A nanobody against the BrnA antitoxin

The starting design is a 125-residue nanobody modelled against a type II toxin-antitoxin system BrnA family antitoxin from Collinsella tanakaei. Its three binding loops, CDR1 to CDR3, rest on a mostly helical stretch of the target. All structures and outcomes here are computed, not measured, and may be mistaken.

Target sequence: MTDIVLSGEEFDELVDNGMDTTAFIDWPAFEELDPRYKQTRRISVDVPLSLQLRLDAAAERRGVTRQSLIKMWLTDCLDADDDRRAKIEVERARARVRMQSMAKRTAGPQRDDAEEQA

Starting nanobody: QVQLVESGGGVVQPGRSLRLSCAASGSVRFISASGWYRQAPGKQRELVASIYDPPGTANYADSVKGRFTISRDNSKNTMYLQMNSLKPEDTAVYYCYAKIVLNGDPDHPETGHYWGQGTQVTVSS

Residues are numbered sequentially along each chain, not by an antibody scheme. The binder's R29, F30 and D53 gather around target R62, while its P106, D107 and P109 follow the target from V64 to S68. Binder K99 forms a salt bridge, a pairing of opposite charges, with target D76. The nanobody's framework meets the target's N-terminus.

The first candidate is R29K+S32P+V101I. Binder R29 lies against target R62 and hydrogen-bonds to the backbone of G63, while S32 and V101 only graze target D76 and M72, respectively. It ranks worse than the start, with no reliable placement on the target. Lysine may miss arginine's hydrogen bond, or proline may distort CDR1.

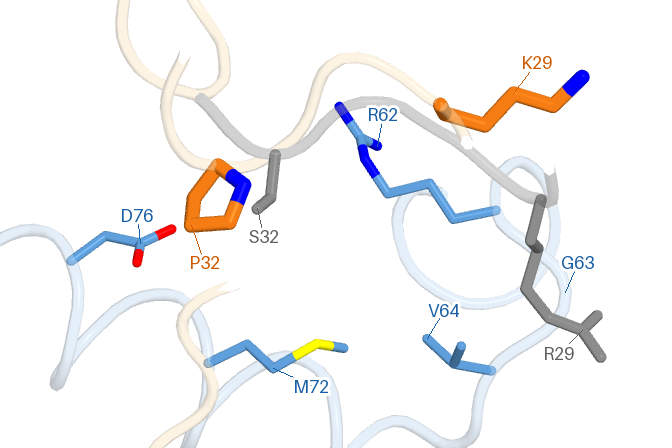
R29K and S32P overlaid on the starting pose near target R62, G63 and D76, with old side chains gray, new ones orange and target residues blue. These views use one predicted model apiece and draw its polar contacts as dashes; the discussion ignores those that don't recur across predictions.

Next, F30R+D53N replaces a ring resting on target R62 and M72, and an aspartate that pairs with that same arginine. This also ranks worse, and its binding position is uncertain. Adding a positive charge beside target R62 while removing a negative one is a plausible cause.

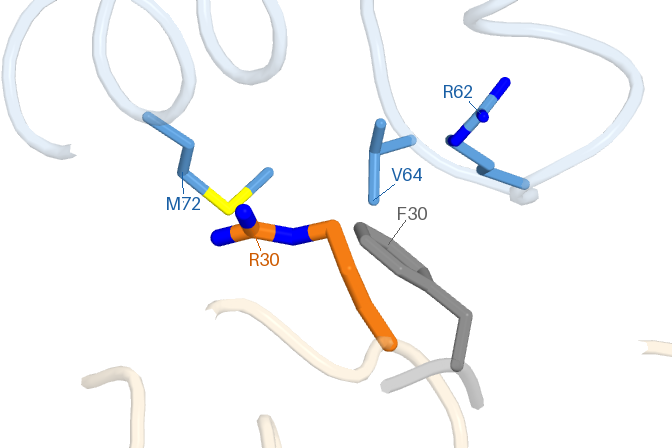
F30R superimposed on the starting pose, beside target R62, V64 and M72.

D53A+P109E changes the partner of target R62 again, along with a proline that sits on target V64 and S68. The pair ranks far worse. No dependable pose emerges, perhaps because a salt bridge is gone and a charge lands beside a nonpolar valine.

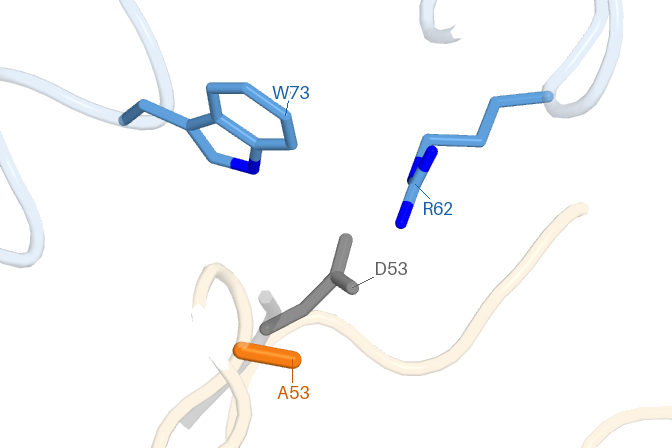
D53A placed on the starting pose, with target R62 and W73.

In S50A+D53S, a serine touching target M1 loses its hydroxyl, and the aspartate facing target R62 becomes serine. The result ranks far worse, again without a clear pose. Every candidate lacking D53 has fallen behind so far, which suggests its charge helps, though it has never changed alone.

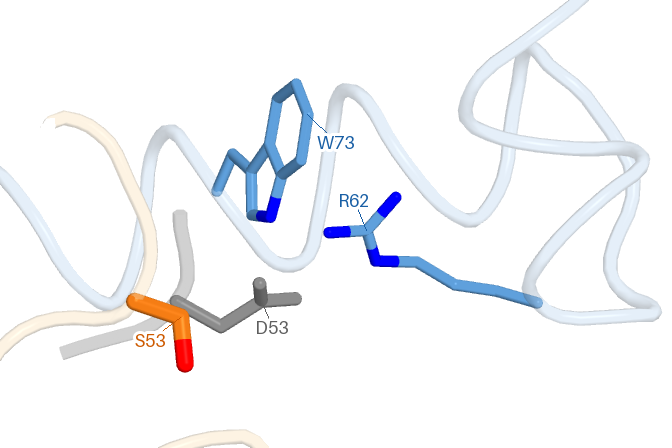
D53S overlaid on the starting pose next to target R62 and W73.

F30W+P54V+D107S involves all three loops. Binder F30 touches target R62 and M72, P54 leans on target W73, and D107 meets target T65 while its backbone bonds to S68. This candidate ranks better and becomes the current lead.

W30 keeps the phenylalanine's contacts and also reaches target V64 and L69. V54 stays on target W73, and S107 retains the backbone bond but leaves target T65. Elsewhere, binder Y52 gains a hydrogen bond to target D83. The larger ring probably covers the hydrophobic patch more fully, although the three swaps share the credit.

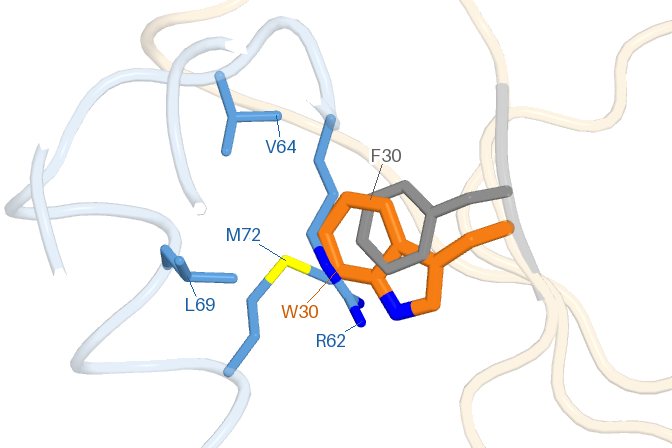
F30W among target R62, V64, L69 and M72.

Built on that lead, R29I+W30I replaces the arginine bonded to target G63 and the tryptophan spanning the patch. It ranks far worse, and the binder cannot be placed with confidence. Isoleucine is hydrophobic, but its side chain has neither a hydrogen bond donor nor a broad flat face, and either lack could matter.

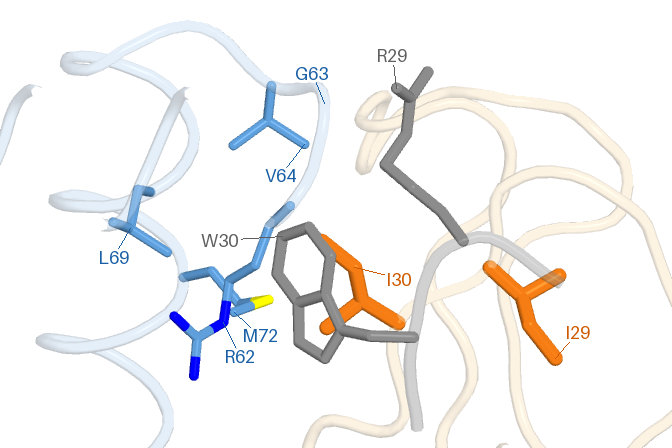
R29I and W30I with target R62, G63, V64, L69 and M72.

R29E+P109W reverses the charge next to target G63 and enlarges a proline now nestled against target V64, S68 and M72. The combination ranks far worse, leaving the pose unresolved. Glutamate cannot donate the bond that arginine does, and tryptophan may be too bulky for the proline's place.

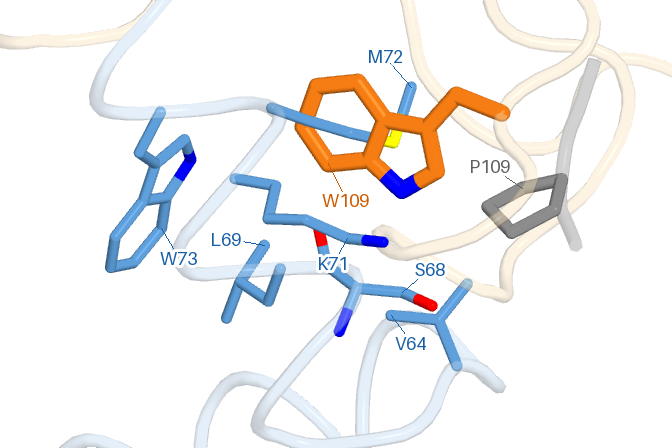
P109W laid over the lead's pose, near target V64, S68, L69 and M72.

Then comes W30P+S32D+S107G, changing the ring on the hydrophobic patch, the serine skimming target D76 and the serine whose backbone bonds to target S68. Together they rank far worse and give no trustworthy pose. Likely costs include the missing ring and repulsion between binder D32 and target D76.

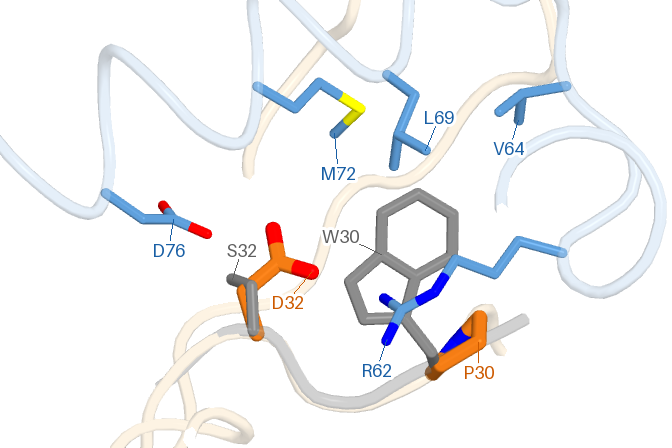
W30P and S32D overlaid on the lead's pose, with target R62, V64, L69, M72 and D76.

Y97D+T111N alters CDR3, where Y97 rests on target M1 and T111 just brushes target M72. This one ranks far worse too, with an uncertain pose. Such modest contacts hardly explain so large a drop, though a charge in place of the tyrosine might unsettle the base of the loop.

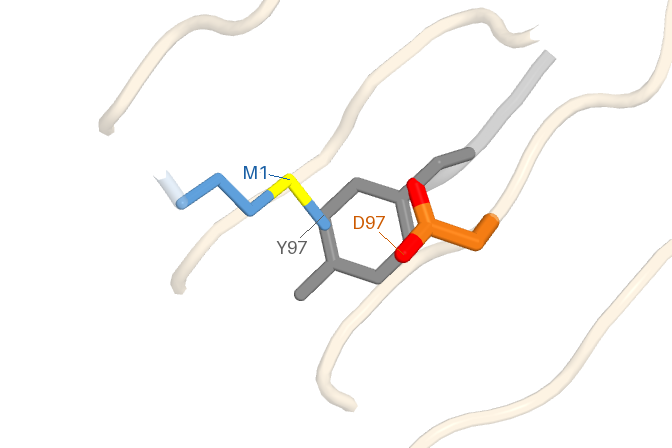
Y97D beside target M1.

D53N+V54F changes neighbors in CDR2, the first paired with target R62 and the second lying on target W73. Against the current lead, it ranks worse. N53 makes no consistent contact, F54 settles on target C77 instead of W73, and binder P55 leaves target A80. The lost charge, the added bulk or both may be responsible.

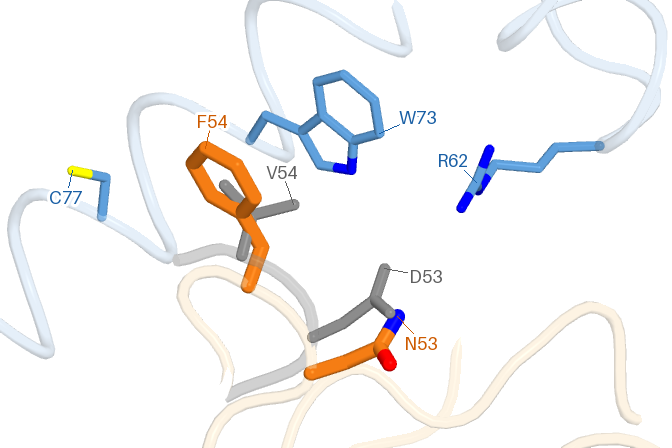
D53N and V54F near target R62, W73 and C77.

S32R+A33V enlarges two small CDR1 residues. S32 scarcely reaches target D76, and A33 has no regular partner. The candidate ranks better, so both swaps join the current lead.

R32 forms a salt bridge with target D76, lies along both that residue and M72, and hydrogen-bonds to the M72 backbone. Binder V33 and Y37 pick up target M1, while V101 loses target M72. Arginine seems well suited here, since its long stem can cover nonpolar surface while its charged tip reaches the aspartate. The valine may contribute too.

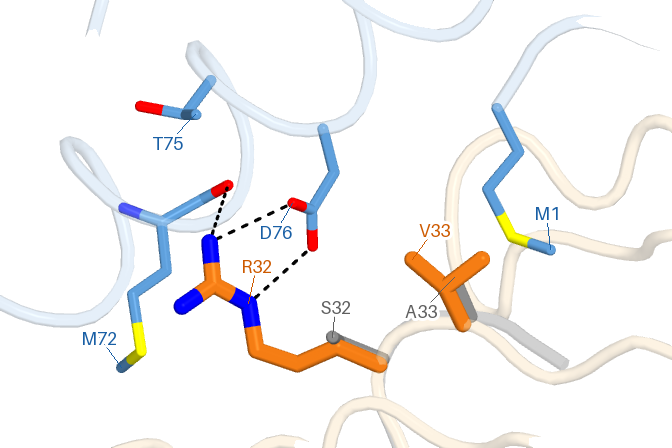
S32R and A33V with target M1, M72, T75 and D76.

Y52W+P55I returns to CDR2. Binder Y52 lies across target D76, D79 and A80 and hydrogen-bonds to D83 and the M1 backbone, while P55 touches target C77 and A80. The swaps rank far worse. The pose shifts, W52 holds only target A80, I55 has no lasting contact, and binder L47 and S50 leave target M1. Tryptophan probably cannot reproduce the fit of tyrosine's ring and hydroxyl.

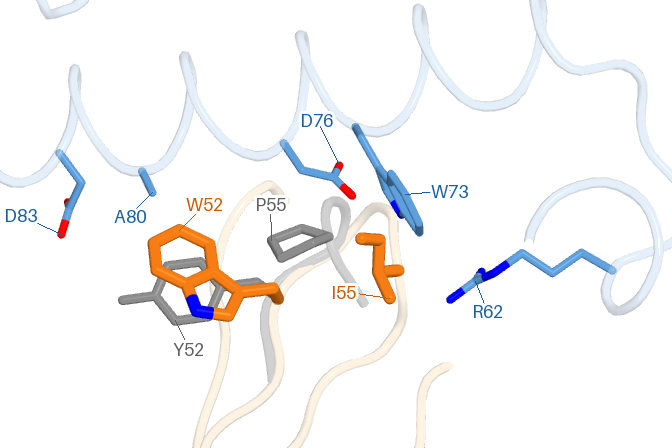
Y52W and P55I near target D76, A80 and D83, with the old binder overlaid on the new pose.

In S34T+P106D+S107G, the first serine has only a glancing contact with target M1. P106 sits on target G63 and V64, and the backbones of P106 and S107 bond to target T65 and S68, respectively. This ranks far worse. T34 behaves much like serine, but D106 and G107 both disengage, despite some new contacts elsewhere. Backbone bonds depend on loop shape, so losing a rigid proline and adding a flexible glycine may loosen this stretch.

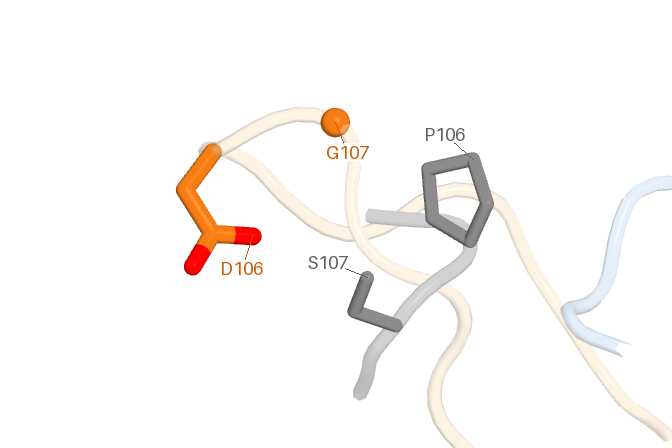
P106D and S107G, with the old binder superimposed on the new pose.

R32Y+V54F puts aromatic rings in place of the arginine on target M72 and D76 and the valine on target W73. It ranks far worse and yields no convincing pose. Tyrosine cannot keep the salt bridge, and phenylalanine at position 54, now part of two setbacks, may be too large.

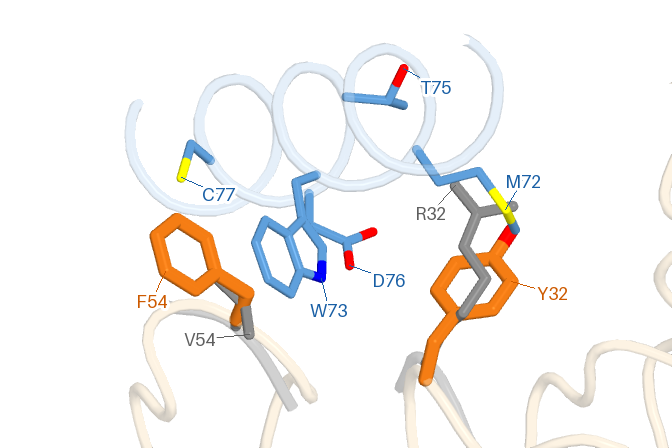
R32Y and V54F alongside target M72, W73, D76 and C77.

S50K+P55V replaces the serine against target M1 and the proline against target C77 and A80. It ranks better and takes over as the current lead.

K50 forms salt bridges with target D3 and D83, linking the N-terminal segment to the helix. V55 only brushes target A80, but binder V54 gains target C77, and Y37 trades target M1 for a hydrogen bond to D3. Binder V33 also leaves target M1. A positive charge between two aspartates is the likeliest benefit, though the lysine is not tested alone.

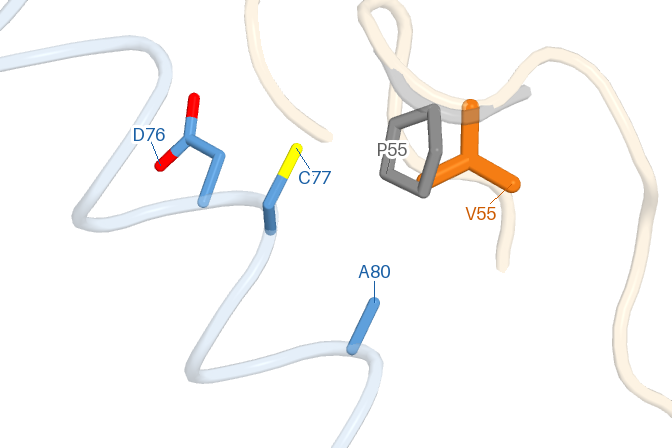
P55V beside target D76, C77 and A80.

R32K+D53T changes the arginine holding target M72 and D76, plus an aspartate that by now makes little contact with target R62. The pair ranks far worse, with no settled pose. Lysine keeps the charge but lacks arginine's flat, hydrogen-bonding tip, and D53 may matter more than its faint contact suggests.

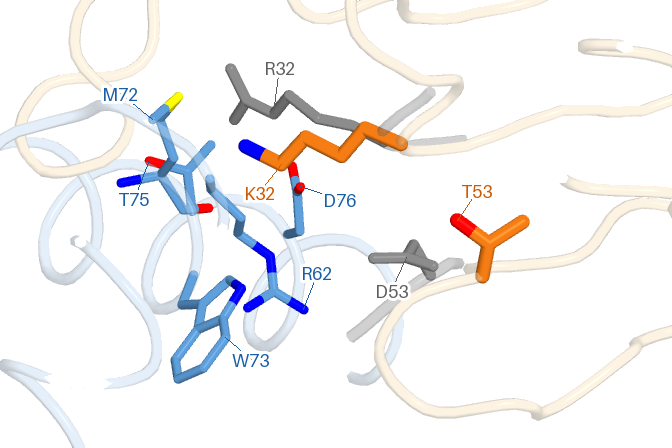
R32K and D53T overlaid on the lead's pose, near target R62, M72 and D76.

R32K+Y52R makes the same swap over target M72 and D76, and replaces the tyrosine that stretches from target D76 to D83. This candidate ranks worse. K32 keeps its salt bridge but loses target M72. R52 pairs with target D83 but leaves D76, and the binder's Y60 and D62 lose their bonds to target K87. Matching the acidic helix with positive charge is apparently not enough without the right shape.

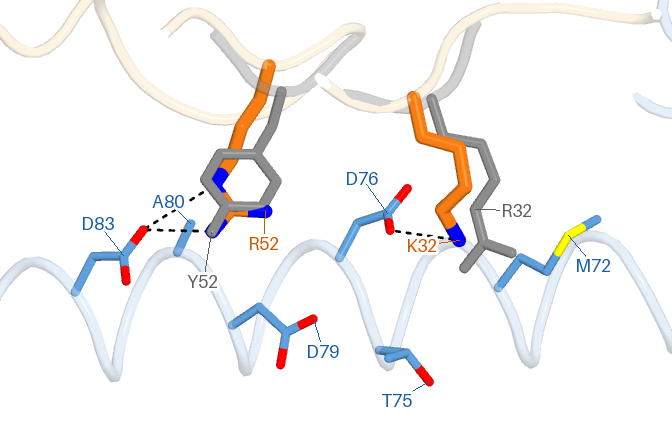
R32K and Y52R along target M72, D76, D79, A80 and D83.

R32L+D53E trades the arginine on target M72 and D76 for a nonpolar side chain and lengthens the acid near target R62. It ranks far worse, and its placement is unreliable. Leucine cannot pair with target D76, a likely cost, while glutamate's own effect is unknown.

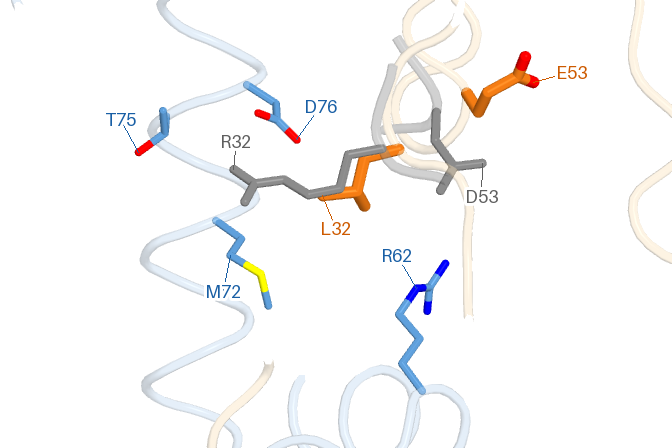
R32L and D53E placed on the lead's pose, with target R62, M72, T75 and D76.

The best design overall is F30W+S32R+A33V+S50K+P54V+P55V+D107S. It ranks far better than the start, and its interface is predicted with confidence.

Final nanobody: QVQLVESGGGVVQPGRSLRLSCAASGSVRWIRVSGWYRQAPGKQRELVAKIYDVVGTANYADSVKGRFTISRDNSKNTMYLQMNSLKPEDTAVYYCYAKIVLNGDPSHPETGHYWGQGTQVTVSS

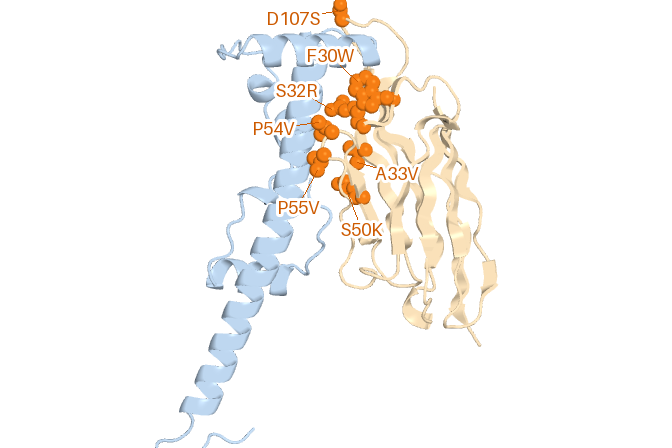
The whole final complex, with the target pale blue, the binder pale orange and side chains that differ from the start as orange spheres.

Against this target, the predictions favor a broad aromatic side chain at binder position 30, where tryptophan covers target R62, V64, L69 and M72. They also favor well-fitted positive charges facing the acidic residues: R32 and K99 at target D76, and K50 between target D3 and D83. Tyrosine suits position 52, lying along the helix and bonding to target D83, and a compact nonpolar residue suits position 54 beside target W73. Around these, the favored design keeps R29 bonded to target G63, prolines at 106 and 109, and the CDR3 backbone bonds to target T65 and S68. Its framework adds support at target D3 and K87.

The predictions disfavor candidates that remove the ring at binder position 30, replace R29, R32, Y52 or D53, put large rings at 54 or 109, or introduce acids at 97, 106 or 109 or glycine at 107. Each of those swaps comes bundled with others, so their individual effects on predicted binding remain inferences.